Designing a minibinder against a Por secretion system sorting domain protein

How does a small protein grip a surface built mostly of beta strands, where backbone groups, greasy side chains and charges lie close together? Each polar group it covers gives up water and needs a new partner, and each side chain must fit the space available. This is the problem posed by our target, a Por secretion system C-terminal sorting domain-containing protein from a Cyclobacteriaceae bacterium.

Target sequence: MKLTLITVLLSISVQIFANSPTTMAIVSNETSGIYKVVYQGQETGKVKMTILNNRQQVVFTEVIAQVSAFIRPYNFSGMEAGEYTIVLEDKTGKQVEKISYRKNVVVSTIHVAKLAHEDGKYILSATNNGTENILINIYDAKENIVYSKHEKVSGNFALIYNLKNVMSHSIRFEIVSDTGKVTSIVY

Starting binder, 63 residues: MKEEYESEKNPEEFLEEVKKEYEKKYPGYIIIPDYRIEGKKIENGYKYTLYFDLVEDEKKLEQ

Modelled complex:
Amino acid sequence: MKLTLITVLLSISVQIFANSPTTMAIVSNETSGIYKVVYQGQETGKVKMTILNNRQQVVFTEVIAQVSAFIRPYNFSGMEAGEYTIVLEDKTGKQVEKISYRKNVVVSTIHVAKLAHEDGKYILSATNNGTENILINIYDAKENIVYSKHEKVSGNFALIYNLKNVMSHSIRFEIVSDTGKVTSIVY
Amino acid sequence: MKEEYESEKNPEEFLEEVKKEYEKKYPGYIIIPDYRIEGKKIENGYKYTLYFDLVEDEKKLEQ
């Protein structure tokens, strides 16, 4: 008994769309407050950008016409620190990314010490991971201001204060960061 | 400033090429951080528009 093999060639045509998937990425420099949105879409068209704060309120929106790709900066300087949601919508749908905007944070550890062998001298030291403007206030025991100055600080730093001529039984240092954090240290 | 380019590269690769070109042509200068790029697909890649300025690189100017 001979078995005849009949081979049926089934041709299936598969059309593959060559378009790359839509992408959105966020690139930031922690020291500048600028977040760049990198977009690569499938076709030229309208792109709607929406930025929401942590209370889901729209703080910015725009429509970018006739684009298929971009790199676009969004400047958060002057806005509240916190979580933001960036929504990009094009013809293929929505892309959603969350960012955590922090002002240029001078690092959390602030110390003030009185120099043991130099009468009336104090050292303020801190570690930080960026650049920040801070306000340094110094008060006497009656809360009179004896020093007030904005300092631009970058990286680890130390500042020496000579308060020998301040006739007070105690001294209070007040350090106000760009974020509004207040550190108070009494000697 | 505004400059137009055609490139087959994606926006990130295109940007890196342009940065190298400007660094070579204008030593001591960098593209301002808030630059932007817009691109439109064309037959053989993208037509990019770069919106930028050149500023002195302060890190390279320290004495």

At the start, the binder's third strand pairs with the target's backbone at Ser68, Ala69 and Ile71, while its first helix rests on target Val38, Ala69 and Ile71. Each mutant is made from the current lead, the best binder so far. Every structure, gain, loss and tie here is computed rather than measured.

Problem. Binder Pro33, in a loop, makes a backbone hydrogen bond to target Lys36. What does P33E do?

Solution. The mutant ranks higher and becomes the current lead. Glu33 keeps the backbone bond, adds a salt bridge to target Lys36, hydrogen-bonds to target Asn29 and lies against target Ile34. The carboxylate probably helps by engaging polar partners that proline's ring cannot.

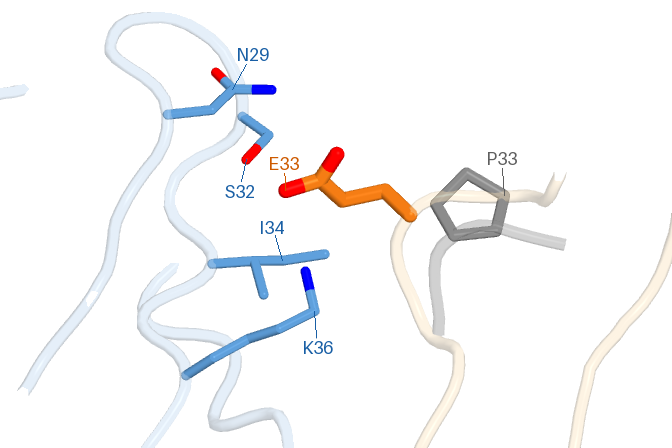
P33E beside target Asn29, Ser32, Ile34 and Lys36, with the old side chain gray, the new one orange and target residues blue. Here and below, any dashes link polar atoms that lie close in one sampled model; the text goes by what most predictions agree on, which may be fewer bonds.

Problem. Binder Gly39, in the third strand, pairs with the backbone of target Ser68 and Ala69. How does G39A fare?

Solution. It ranks far lower, and no reliable bound arrangement emerges. The strands may approach too closely here to admit even a methyl group.

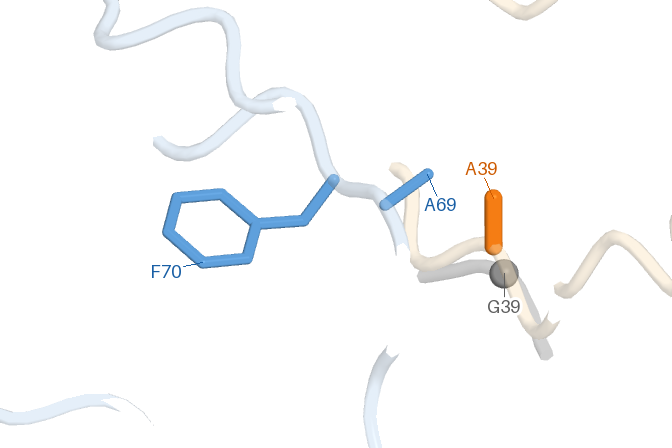
G39A laid onto the earlier design's pose, near target Ala69 and Phe70.

Problem. Binder Pro11, in the first helix, rests against target Ala69 and Ile71. What follows from P11I?

Solution. This mutant is predicted to bind better, and the substitution is kept. Ile11 retains both contacts, reaches target Phe70 and makes a backbone hydrogen bond to target Gln40. Elsewhere, binder Asp34 gains contact with target Pro73, while binder Tyr46 leaves target Ala69. Isoleucine offers more nonpolar surface and the backbone NH that proline lacks, and both may contribute.

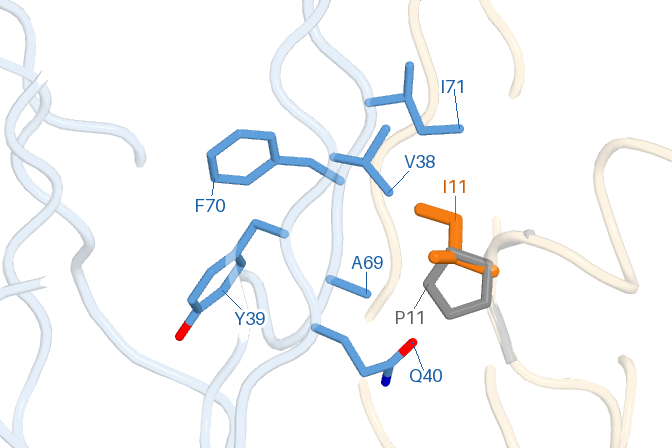
P11I near target Gln40, Ala69, Phe70 and Ile71, with the old binder laid onto the new pose.

Problem. Binder Ile37, in the third strand, meets target Ile71 through both backbone pairing and packing. What happens with I37Y?

Solution. The calculation strongly disfavors it and cannot place the binder with confidence. Tyrosine's ring is probably too bulky to fit while the backbones stay paired.

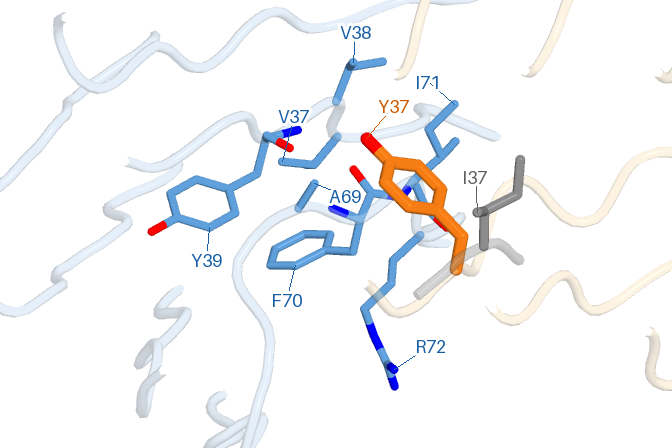
I37Y laid onto the earlier design's pose, among target Val38, Phe70, Ile71 and Arg72.

Problem. In the binder, helix residue Glu12 touches target Val38, loop residue Asp34 touches target Pro73, and strand residue Glu38 forms a salt bridge with target Arg72. How do E12L, D34N and E38L fare together?

Solution. The mutant is inferior by the score. The binder shifts, with Leu12 against target Val14 and Val38 and Ile11 against target Gln40. However, Asn34 only grazes target Pro73, and Leu38 trades the salt bridge for faint contact with target Val67, Ala69 and Phe70. Removing three negative charges may cost more than the packing returns, but no single substitution can be blamed.

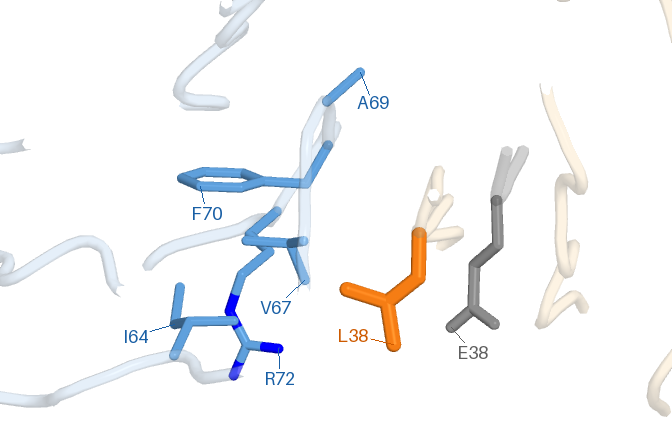
E38L beside target Ile64, Val67, Ala69, Phe70 and Arg72.

Problem. Binder Glu23, in the helix, has no lasting target contact, while Asp34 meets target Pro73 and Ile37 meets target Ile71. What comes of combining E23K, D34N and I37L?

Solution. Predicted binding is far worse. In a shifted pose, Lys23 finds no partner, Asn34 barely reaches target Pro73, Leu37 preserves both interactions with target Ile71, and Ile11 gains packing against target Gln40. These modest changes do not explain so large a drop.

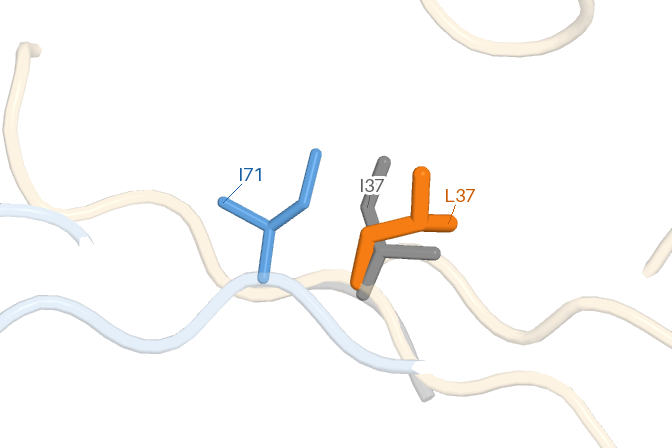
I37L beside target Ile71, with the old binder laid onto the new pose.

Problem. Binder Asn10, in the loop just before the helix, brushes target Gln40. What is the effect of N10M?

Solution. It ranks far lower, with no trustworthy model of the complex. The faint original contact cannot explain this. Asparagine often caps the start of a helix, so the cost may lie in the binder's own fold.

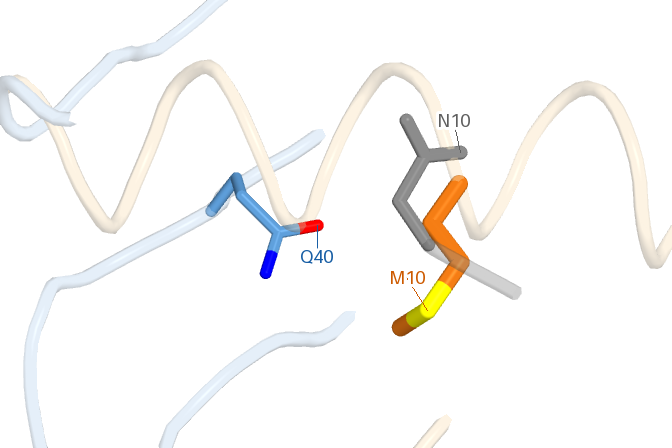
N10M laid onto the earlier design's pose, near target Gln40.

Problem. Binder Glu56, in the fourth strand, makes no consistent contact with the target. Where does E56D rank?

Solution. It ranks lower than the current lead. Asp56 also lacks a target partner, and although the binder moves, the contacts offer no explanation.

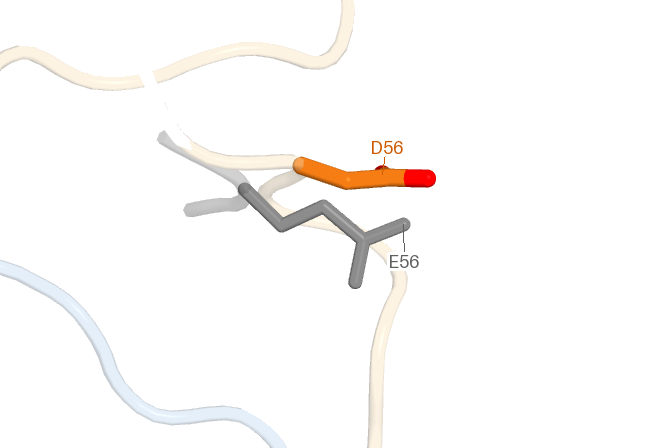
E56D with the old binder laid onto the new pose and no target residue close enough to draw.

Problem. Binder Lys41, in the third strand, makes backbone hydrogen bonds to target Thr44 and Ser68. Glu56 has no regular partner, and loop residue Leu61 grazes target Ser125. What do K41S, E56W and L61E do together?

Solution. The calculation disfavors them. Ser41 keeps the backbone bonds and adds a hydrogen bond to target Ser68, while neither Trp56 nor Glu61 settles against the target. The cause is unclear, but an extra hydrogen bond evidently does not guarantee a better design.

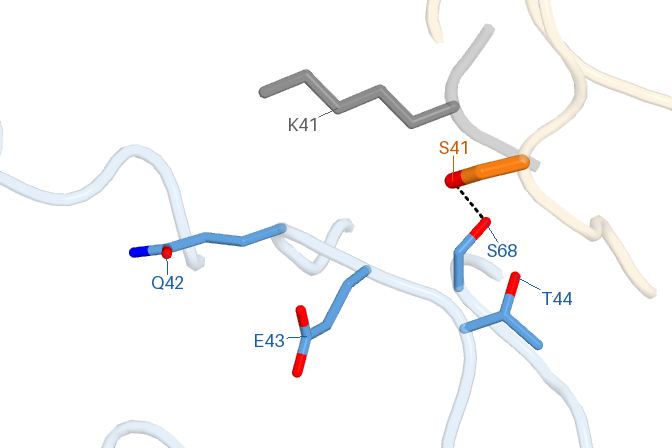
K41S beside target Gln42, Glu43, Thr44 and Ser68.

Problem. Binder Leu15, in the helix, and Ile37 both lean on target Ile71, while Glu38 pairs with the charge of target Arg72. What results from L15I, I37L and E38L?

Solution. The mutant is superior by the score, and all three substitutions join P33E and P11I in the current lead. Ile15 and Leu37 still cover target Ile71, with the backbone pairing intact, and Leu38 lightly touches target Ile64, Val67, Ala69 and Phe70. The pose shifts, and binder Lys40 meets target Thr44. The reshaped nonpolar side chains may fit better as a group. None earns individual credit, and I37L and E38L have each appeared in a lower-ranking combination.

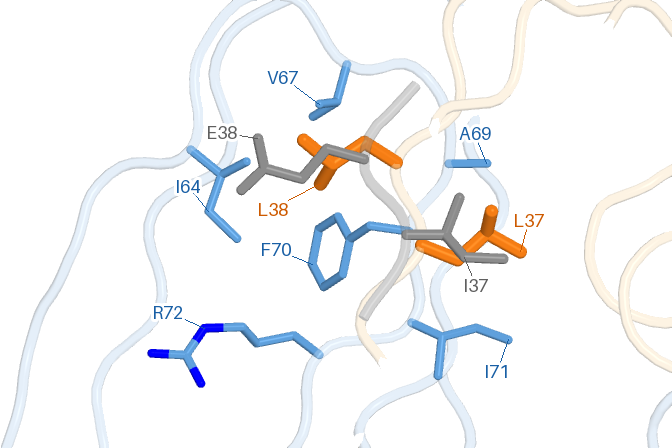
I37L and E38L beside target Ile64, Val67, Phe70, Ile71 and Arg72.

Problem. Binder Arg36, in the third strand, lies against target Pro73 and near the like charge of target Arg72. How does R36I compare?

Solution. It ranks about the same and is not kept. Ile36 still touches target Pro73 in an altered pose. Perhaps the repulsion is mild, or its removal is offset by another cost.

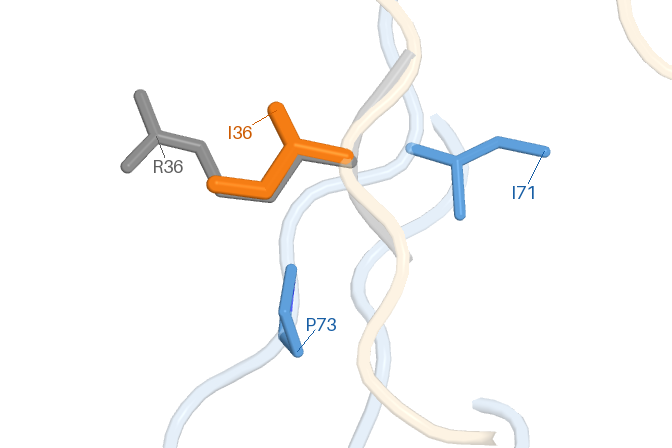
R36I near target Ile71 and Pro73, with the old binder laid onto the new pose.

Problem. Binder Asn10 skims target Gln40, helix residue Phe14 has no lasting target contact, and Asp34 rests on target Pro73. What happens with N10K, F14L and D34N?

Solution. The mutant is predicted to bind worse. Lys10 sits more fully against target Gln40 and Leu14 stays out of the interface. As the binder moves, Asn34 nearly loses target Pro73 and Lys40 leaves target Thr44. That loosening may matter, though its source is not isolated.

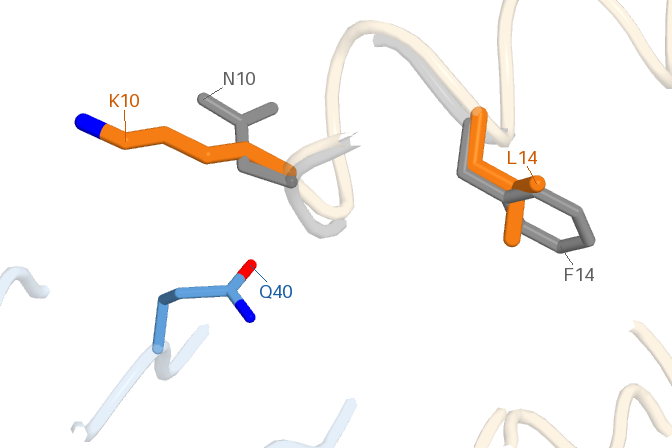
N10K and F14L with target Gln40, the old binder laid onto the new pose.

Problem. Binder Asp34 sits against target Pro73. What does D34N do alone?

Solution. It ranks far lower. Asn34 still contacts target Pro73, but the pose changes, and target Thr44 loses both its packing with binder Lys40 and its hydrogen bond with binder Lys41. The aspartate's charge may help position the loop and the strand that follows. This substitution could also have burdened the earlier combinations containing it.

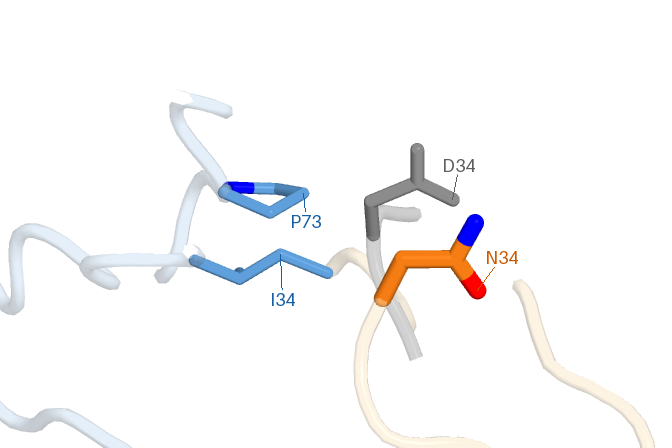
D34N beside target Ile34 and Pro73.

Problem. Binder Lys40, in the third strand, lies against target Thr44. How does K40Y fare?

Solution. It is disfavored by the calculation. The binder shifts, Tyr40 only brushes target Thr44, Gln66 and Ser68, and Lys41 loses its backbone bond to target Thr44. A rigid ring probably suits this polar corner less well than a flexible lysine.

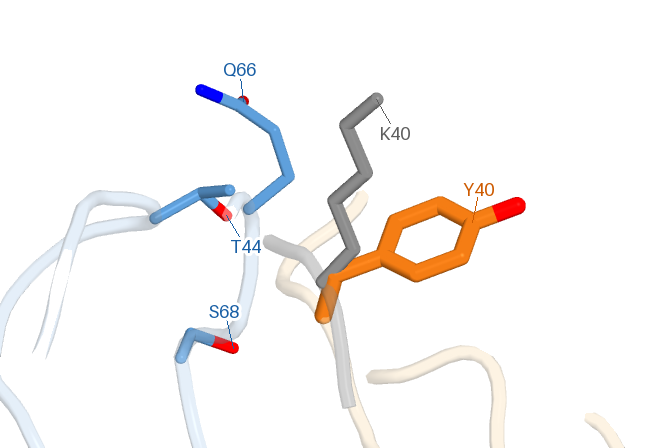
K40Y beside target Thr44, Gln66 and Ser68.

Problem. Binder Leu38 makes light contact with target Ile64, Val67, Ala69 and Phe70. What does L38F bring?

Solution. Predicted binding is essentially unchanged, so leucine stays. Phe38 packs more fully against target Ile64, Val67 and Phe70, but the accompanying shift in pose may cancel any benefit.

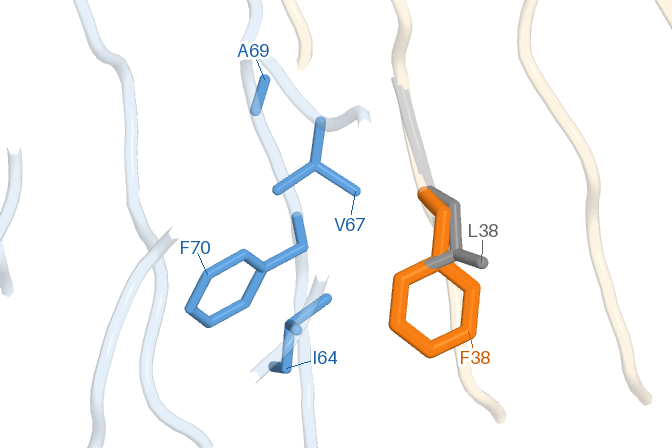
L38F beside target Ile64, Val67, Ala69 and Phe70.

Problem. Binder Asn10 grazes target Gln40, Glu12 rests on target Val38, and Asp34 meets target Pro73. What comes of N10K, E12L and D34N together?

Solution. The mutant is far inferior by the score and yields no dependable pose from which to read contacts. D34N is a plausible cause given its effect alone, though the other substitutions may contribute.

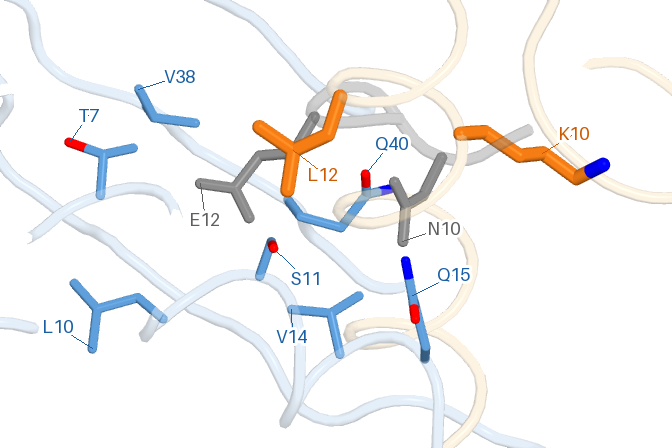
E12L and N10K laid onto the earlier design's pose, near target Val14, Val38 and Gln40.

The best design overall carries P11I, L15I, P33E, I37L and E38L. It ranks far higher than the start, and its interface is predicted with confidence.

Final sequence: MKEEYESEKNIEEFIEEVKKEYEKKYPGYIIIEDYRLLGKKIENGYKYTLYFDLVEDEKKLEQ

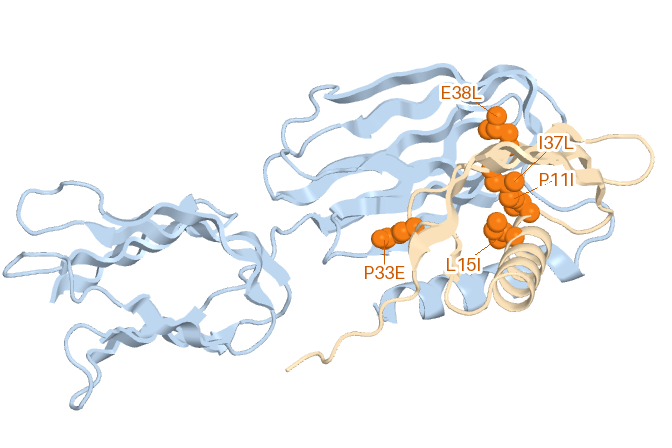
The final complex, with the target pale blue, the binder pale orange and side chains that differ from the start as orange spheres.

The predictions favor a binder that pairs a strand with target Ser68, Ala69 and Ile71 and gathers aliphatic side chains around target Ile71. On the binder, that means glycine at 39 and the combination of Ile11, Ile15 and Leu37, with Tyr35 alongside. Position 38 accepts leucine or phenylalanine, and position 36 arginine or isoleucine.

Around this center, they favor polar residues: binder Glu33, which in the final model hydrogen-bonds to target Asn29, Ser32 and Lys36; Asp34 against target Pro73; and Lys40 and the backbone of Lys41 against target Thr44. They argue against adding a side chain at binder position 39, placing tyrosine at 37 or 40, replacing Asn10, or turning Asp34 into its neutral amide.